User: What surface does the binder cover on this target, a DUF211 domain-containing protein from Thermoproteaceae?

Target sequence: MSGGDEPLLRRVVLDVDAPSELEIIKLANELGRIKGVAAVYVKVEETDVGVLGLRIVMEGSIDFNEIRRVIEVNGAVIRSIDEVSVGEYILKG

Starting minibinder: GPTIEDVSDFYGRTRRRGAFNERTLEEFKRLQARVLAQSPELREALRRQLVIFEYNYRKALAAAQ

Here is the predicted structure of the unmutated complex.
């Protein structure tokens, strides 16, 4: 299996743990610069000492490995991938 | 060699299993040390990820009391 042949995501919902020092506006902008991203939504769902729980929603035609890389190099970690859509249309679950 | 993705995968497995404890913390640190040796530019990202791991470890200790 070669890189670059991964399916592109039309929509993804992520649950993300982030250090509280992480600037979420900067993270959202960096995610928005990934090739194929049409929209990025970042919401702080939880706050605790030193850690944020983020809900991140992205739409477009996006290589997931790029999403993961941007999140990881900012020091955050993906807790779970909660929703995934591929193909031209987004189906209601 | 080990990558920052490997570190994140270890965290994810630990979280899914509820296995934040002394053993997994030490294994996480050893994995991070290997990544840092290979990729020194990731020092800050790795430090931040350790903060998150240690936070969950401390929460697990508190819940057990």
């Amino acid at each position: 299996m070669s890189g670059g042949d991964e399916p592109l995501l039309r929509r993804v919902v992520l649950d993300v743990d982030a250090p509280s020092e992480l600037e979420i506006i900067k993270l959202a902008n960096e995610l928005g610069r990934i090739k194929g991203v049409a929209a990025v939504y970042v919401k702080v769902e939880e706050t605790d000492v030193g850690v944020l729980g983020l809900r991140i929603v992205m739409e477009g035609s996006i290589d997931f490995n790029e999403i993961r890389r941007v999140i990881e190099v900012n020091g955050a970690v993906i807790r779970s991938i909660d929703e995934v859509s591929v193909g031209e249309y987004i189906l209601k679950g | 060699g080990p990558t920052i993705e490997d570190v994140s995968d270890f965290y994810g497995r630990t979280r899914r299993r509820g296995a934040f404890n002394e053993r997994t913390l030490e294994e996480f640190k050893r994995l991070q040390a290997r990544v840092l040796a290979q990729s020194p530019e990731l020092r800050e990202a790795l430090r931040r990820q350790l903060v998150i791991f240690e936070y969950n470890y401390r929460k697990a200790l508190a819940a057990a009391q």

Advisor: It covers a patch of strands, loops and helix. The target's Ala18, Pro19, Val51, Val73, Gly75, Ala76 and Val77 offer nonpolar surface and backbone groups, while Asp17, Glu21, Asp48, Arg68, Glu72 and Arg79 supply charges. The 65-residue binder meets them with helices 1 and 3.

Every structure here, and every gain, loss or lack of change, is computed rather than measured. Each round is compared with the reference, the best design so far.

User: What do R34E and Q49F do to the starting binder?

Advisor: Together they are predicted to be harmful. The binder's Gln49, on helix 3, lies against target Gly75 and Val77 and hydrogen-bonds to the Ala76 backbone, a bond phenylalanine's side chain cannot make. Binder Arg34, on helix 2, has no consistent target contact. That makes Q49F the likelier cause, but neither is tested alone, and the variant cannot be placed reliably.

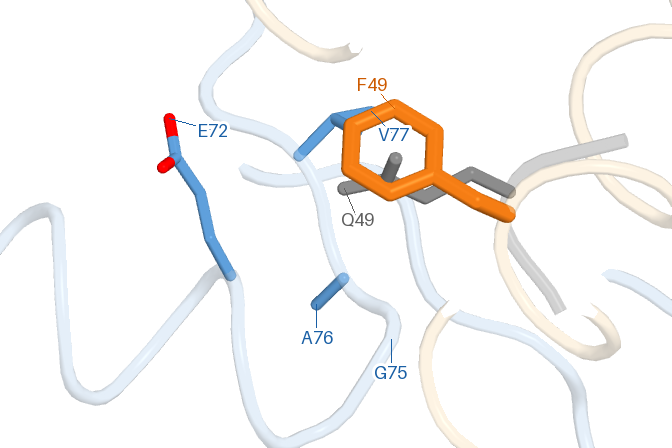
Q49F near target Glu72, Gly75, Ala76 and Val77, with the old side chain gray, the new one orange and target residues blue. Only one of the repeated predictions is pictured each time, with dashes for its possible hydrogen bonds; the text goes by what most predictions agree on, which may be fewer bonds.

User: What about I52V?

Advisor: Predicted affinity decreases. Ile52, on binder helix 3, rests on the target's Asp17, Ala18, Pro19 and Val77. Valine is one carbon smaller and may underfill that space, though there is no dependable model of its contacts.

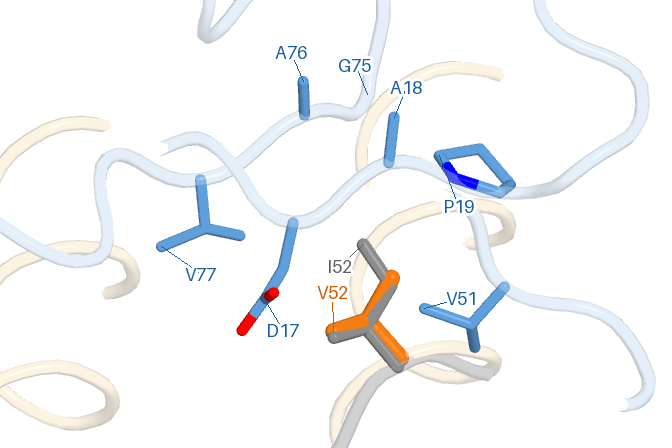
I52V among target Asp17, Ala18, Pro19 and Val77.

User: And V51Q?

Advisor: It is predicted to be harmless but no improvement, so it is not kept. The binder's Val51, on helix 3, only grazes target Gly50, whereas glutamine hydrogen-bonds to that residue's backbone and to Glu21. Meanwhile, binder Arg48 stops packing against Glu21, which may offset the new bonds.

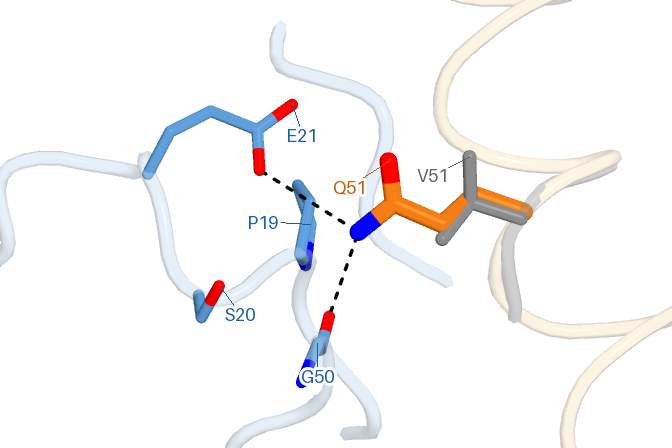
V51Q beside target Pro19, Ser20, Glu21 and Gly50.

User: How does I52S fare?

Advisor: The mutation is predicted to be harmful, and the binder's placement becomes uncertain. Small, polar serine probably cannot cover target Pro19 and Val77 as isoleucine does.

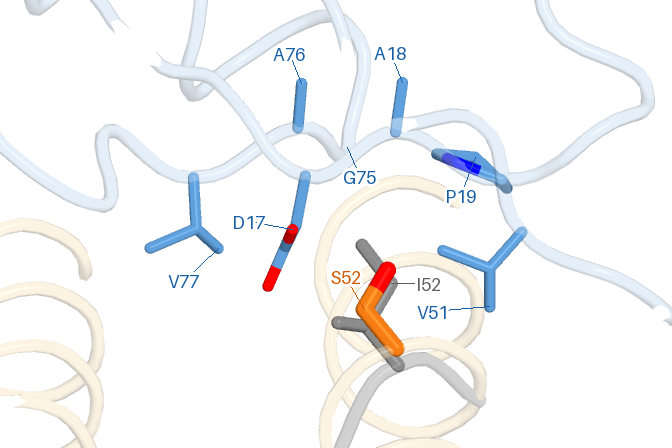
I52S facing target Asp17, Ala18, Pro19 and Val77.

User: What happens with Y11N, on helix 1?

Advisor: Predicted affinity is about unchanged, and the start remains the reference. Asparagine loses tyrosine's hydrogen bond to target Asp17 but still touches Val77, and binder Gln49 gains a bond to the target's Glu72 backbone. Either the lost bond matters little or the new one compensates.

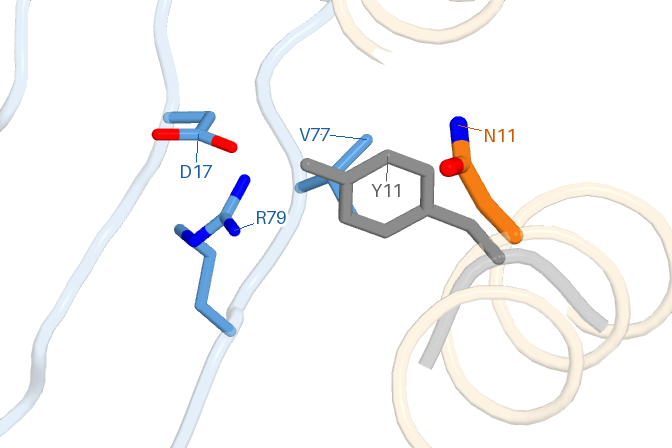
Y11N with target Asp17, Val77 and Arg79.

User: And R48G, on helix 3?

Advisor: Predicted affinity increases greatly, making this the new reference. Binder Arg48 lies against target Pro19, Glu21 and Gly75, forms a salt bridge with Glu21 and hydrogen-bonds to the Asn74 backbone. Glycine merely brushes Pro19 and Gly75. Target Glu21 also loses both its salt bridge with binder Arg47 and its like-charge neighbor, binder Glu44.

In exchange, binder Gln49 gains a backbone-to-backbone hydrogen bond with target Gly75. Removing the side chain plausibly lets the helix settle closer, which may be worth more than all of arginine's contacts.

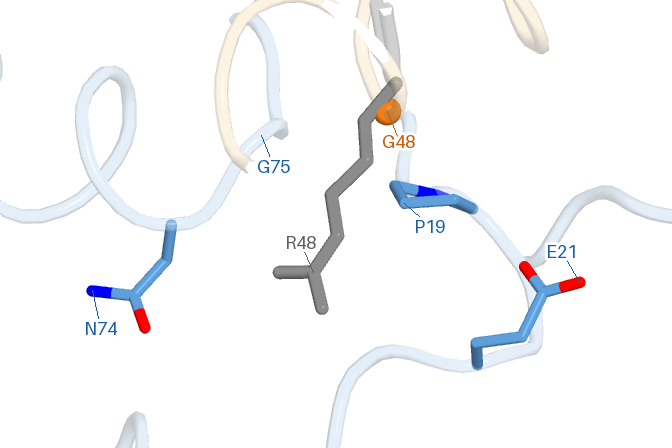
R48G opposite target Pro19, Glu21, Asn74 and Gly75.

User: What comes of I4L with G48R?

Advisor: The pair is predicted to be very harmful. On binder helix 1, Leu4 keeps isoleucine's contact with target Glu72 and adds Val73. Arg48 regains its old contacts, but the binder loses the backbone bond to Gly75 and Ile52's contact with target Ala76. Since this reverses the previous round, arginine is the probable cause.

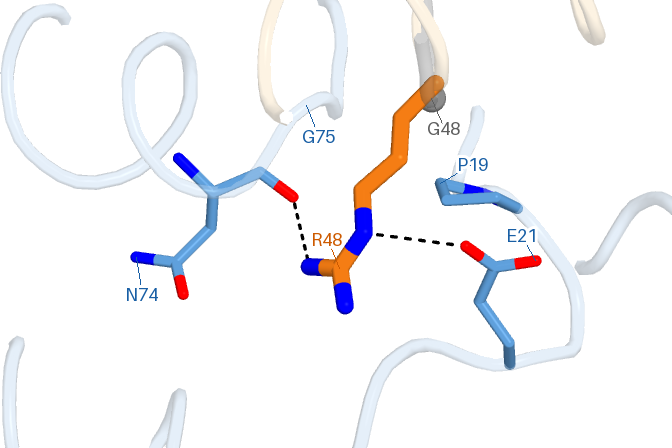
G48R opposite target Pro19, Glu21, Asn74 and Gly75.

User: How about L42I and A45N?

Advisor: Predicted affinity decreases sharply. The binder's Leu42, in a loop, hardly reaches target Val73, while Ala45 on helix 3 sits against it. A larger, polar asparagine may suit that nonpolar spot poorly, but the variant has no trustworthy pose and the two effects cannot be separated.

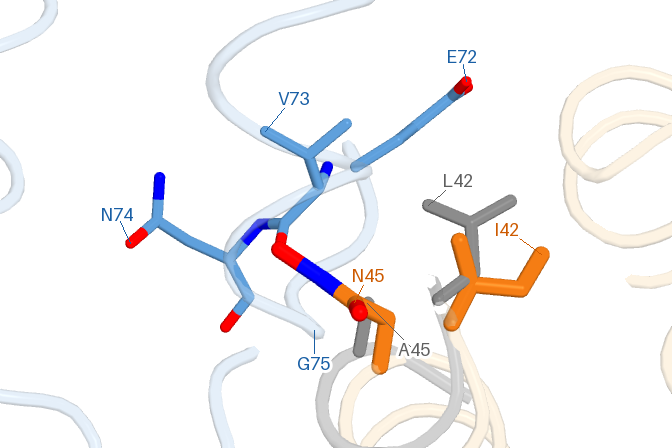
A45N and L42I near target Glu72, Val73, Asn74 and Gly75.

User: What do Y11I and Q49Y do?

Advisor: They are predicted to be strongly harmful together. Binder Ile11 still touches target Val77 but cannot hydrogen-bond to Asp17, which now pairs with binder Arg15. Tyr49 touches more of the target and bonds to the Glu72 and Ala76 backbones, yet loses the backbone bond to Gly75. Binder Ile4 also leaves Glu72. Position 11 tolerates asparagine, so I suspect bulky Tyr49 displaces the helix, though this round cannot prove it.

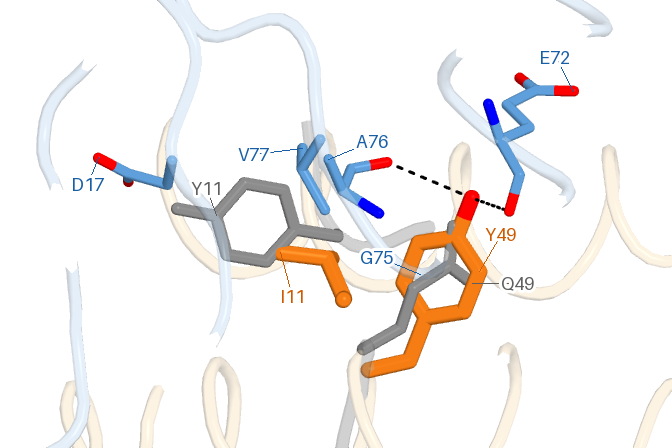
Q49Y and Y11I with target Asp17, Glu72, Gly75, Ala76 and Val77.

User: And S8K?

Advisor: Predicted affinity decreases steeply. Ser8, on binder helix 1, nestles against target Glu72 and hydrogen-bonds to it. Lysine could in principle pair with glutamate but may be too long to fit here. No reliable pose is available to check that.

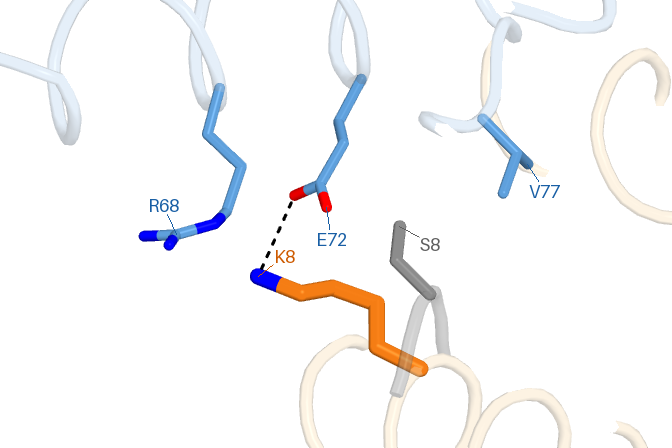
S8K near target Arg68, Glu72 and Val77.

User: What about E5S with V51Q?

Advisor: This pair is predicted to be helpful, and both join Gly48 in the reference. On binder helix 1, Glu5's packing and salt bridge with target Arg68 give way to a serine hydrogen bond with Glu72. Binder Val51, which touches target Pro19 in the Gly48 design, becomes a glutamine that again bonds to Glu21 and the Gly50 backbone. V51Q alone is neutral in the starting design, so the gain may come from Ser5, from Gln51 working better without Arg48, or from both.

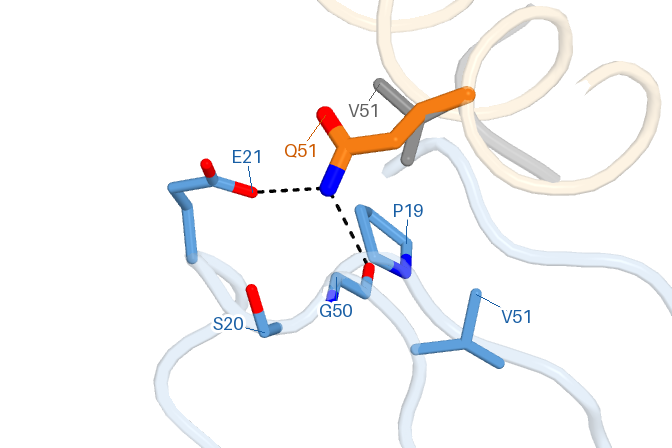
V51Q beside target Pro19, Ser20, Glu21, Gly50 and Val51.

User: How does R15W fare?

Advisor: It is predicted to be harmful. Arg15, on binder helix 1, lies against target Arg79 despite their like charges. Tryptophan keeps that contact and removes the repulsion, so the contacts do not explain the loss.

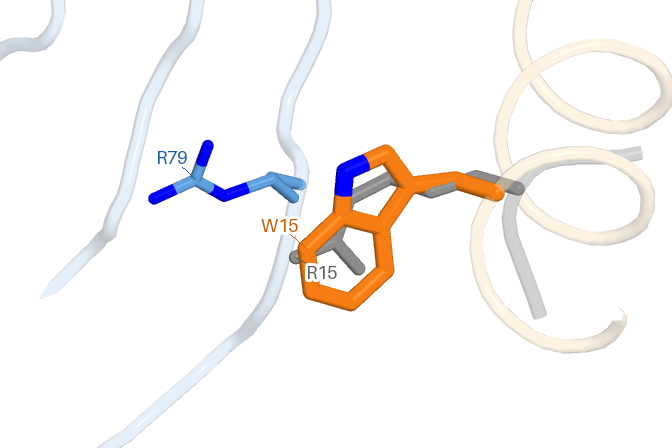
R15W next to target Arg79.

User: And I52L?

Advisor: Predicted affinity increases, and Leu52 enters the reference. It keeps isoleucine's contacts with target Asp17, Ala18, Pro19, Ala76 and Val77, and also reaches the target's Val51. Elsewhere, binder Ser8 gains contact with Val77, and binder Arg15 forms a salt bridge with Asp17. Given the valine and serine results, this site seems to need a sizable nonpolar side chain, with leucine's more distant branch point fitting better.

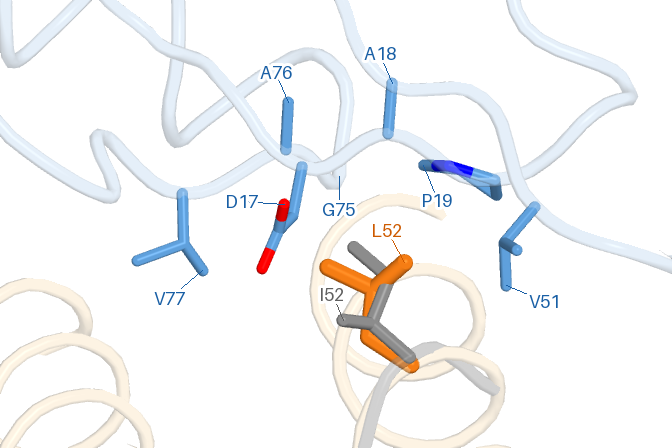
I52L among target Asp17, Ala18, Pro19, Val51, Ala76 and Val77.

User: What happens with G48L and Y55I?

Advisor: The combination lowers predicted affinity. Binder Leu48 presses on target Pro19, Glu21 and Gly75, and the binder's Glu44 and Arg47 return to Glu21. The bonds to the target's Gly75 and Gly50 backbones disappear, as does Leu52's contact with Val77. Farther along helix 3, Ile55 touches target Gly50 and Val51 but gives up tyrosine's packing and hydrogen bond with target Asp48. Either mutation could be responsible.

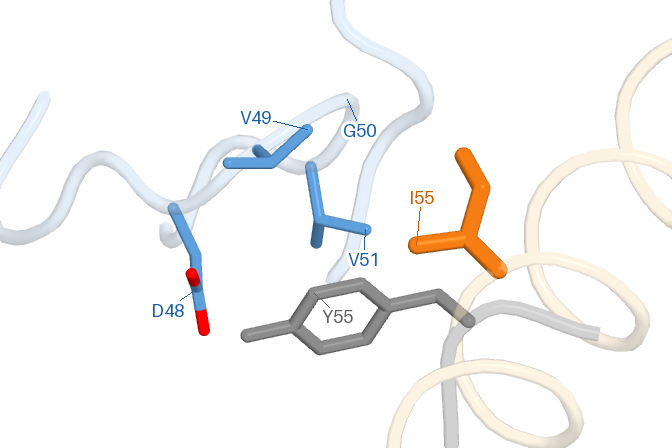
Y55I beside target Asp48, Val49, Gly50 and Val51.

User: What does G48I do alone?

Advisor: It is predicted to be very harmful. Isoleucine sits against target Pro19 and Gly75, which glycine only skims, and binder Lys59 gains a salt bridge with target Asp48. However, binder Gln49 loses its bonds to the Gly75 and Ala76 backbones, and Gln51 loses its bond to Glu21. As with arginine, the side chain appears to wedge the helix away.

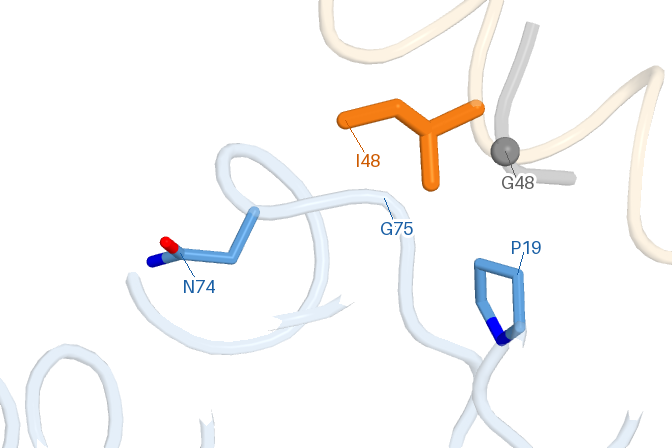
G48I opposite target Pro19, Asn74 and Gly75.

User: And S8F with G48H?

Advisor: Predicted affinity decreases greatly, with no convincing bound arrangement. Phenylalanine cannot reproduce Ser8's hydrogen bond to target Glu72 and may crowd Val77, while histidine adds bulk facing Pro19 and Gly75. Crowding at either site is plausible, but their shares are unknown.

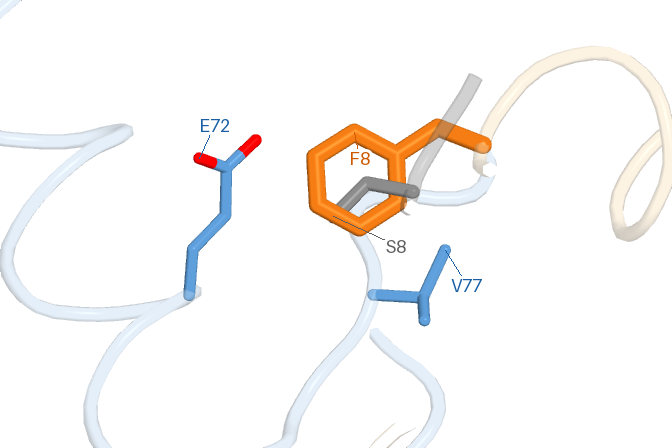
S8F near target Glu72 and Val77.

User: Which design is best overall?

Advisor: The one carrying E5S, R48G, V51Q and I52L. Its predicted affinity is far above the start's, and its interface is modelled with confidence.

Its sequence: GPTISDVSDFYGRTRRRGAFNERTLEEFKRLQARVLAQSPELREALRGQLQLFEYNYRKALAAAQ

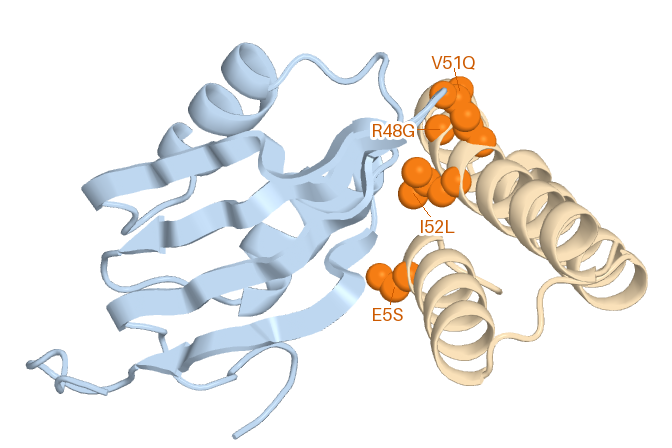
The whole final complex, with the target pale blue, the binder pale orange and side chains that differ from the start as orange spheres.

User: What does this target want from a binder?

Advisor: The predictions favor a helix 3 that fits closely against the target's backbone. The clearest preference is glycine at binder position 48, with Gln49 bonding to target Gly75 and Ala76. Position 52 does best with leucine, spanning the nonpolar patch from Pro19 to Val77. Around these, the best design sets small Ala45 against target Val73, and uses Gln51 and Tyr55 to hydrogen-bond to target Glu21 and Asp48, though their individual value is less certain.

On helix 1, the favored design has small, polar Ser5 and Ser8 bonding to target Glu72. Arginine is preferred to tryptophan at position 15, while position 11 accepts tyrosine or asparagine.

The predictions argue against bulk at binder positions 48 and 8, against shrinking position 52 and, more tentatively, against aromatics at 49 or asparagine at 45. Extra side-chain contacts appear to be a poor trade here when they cost hydrogen bonds to the target's backbone.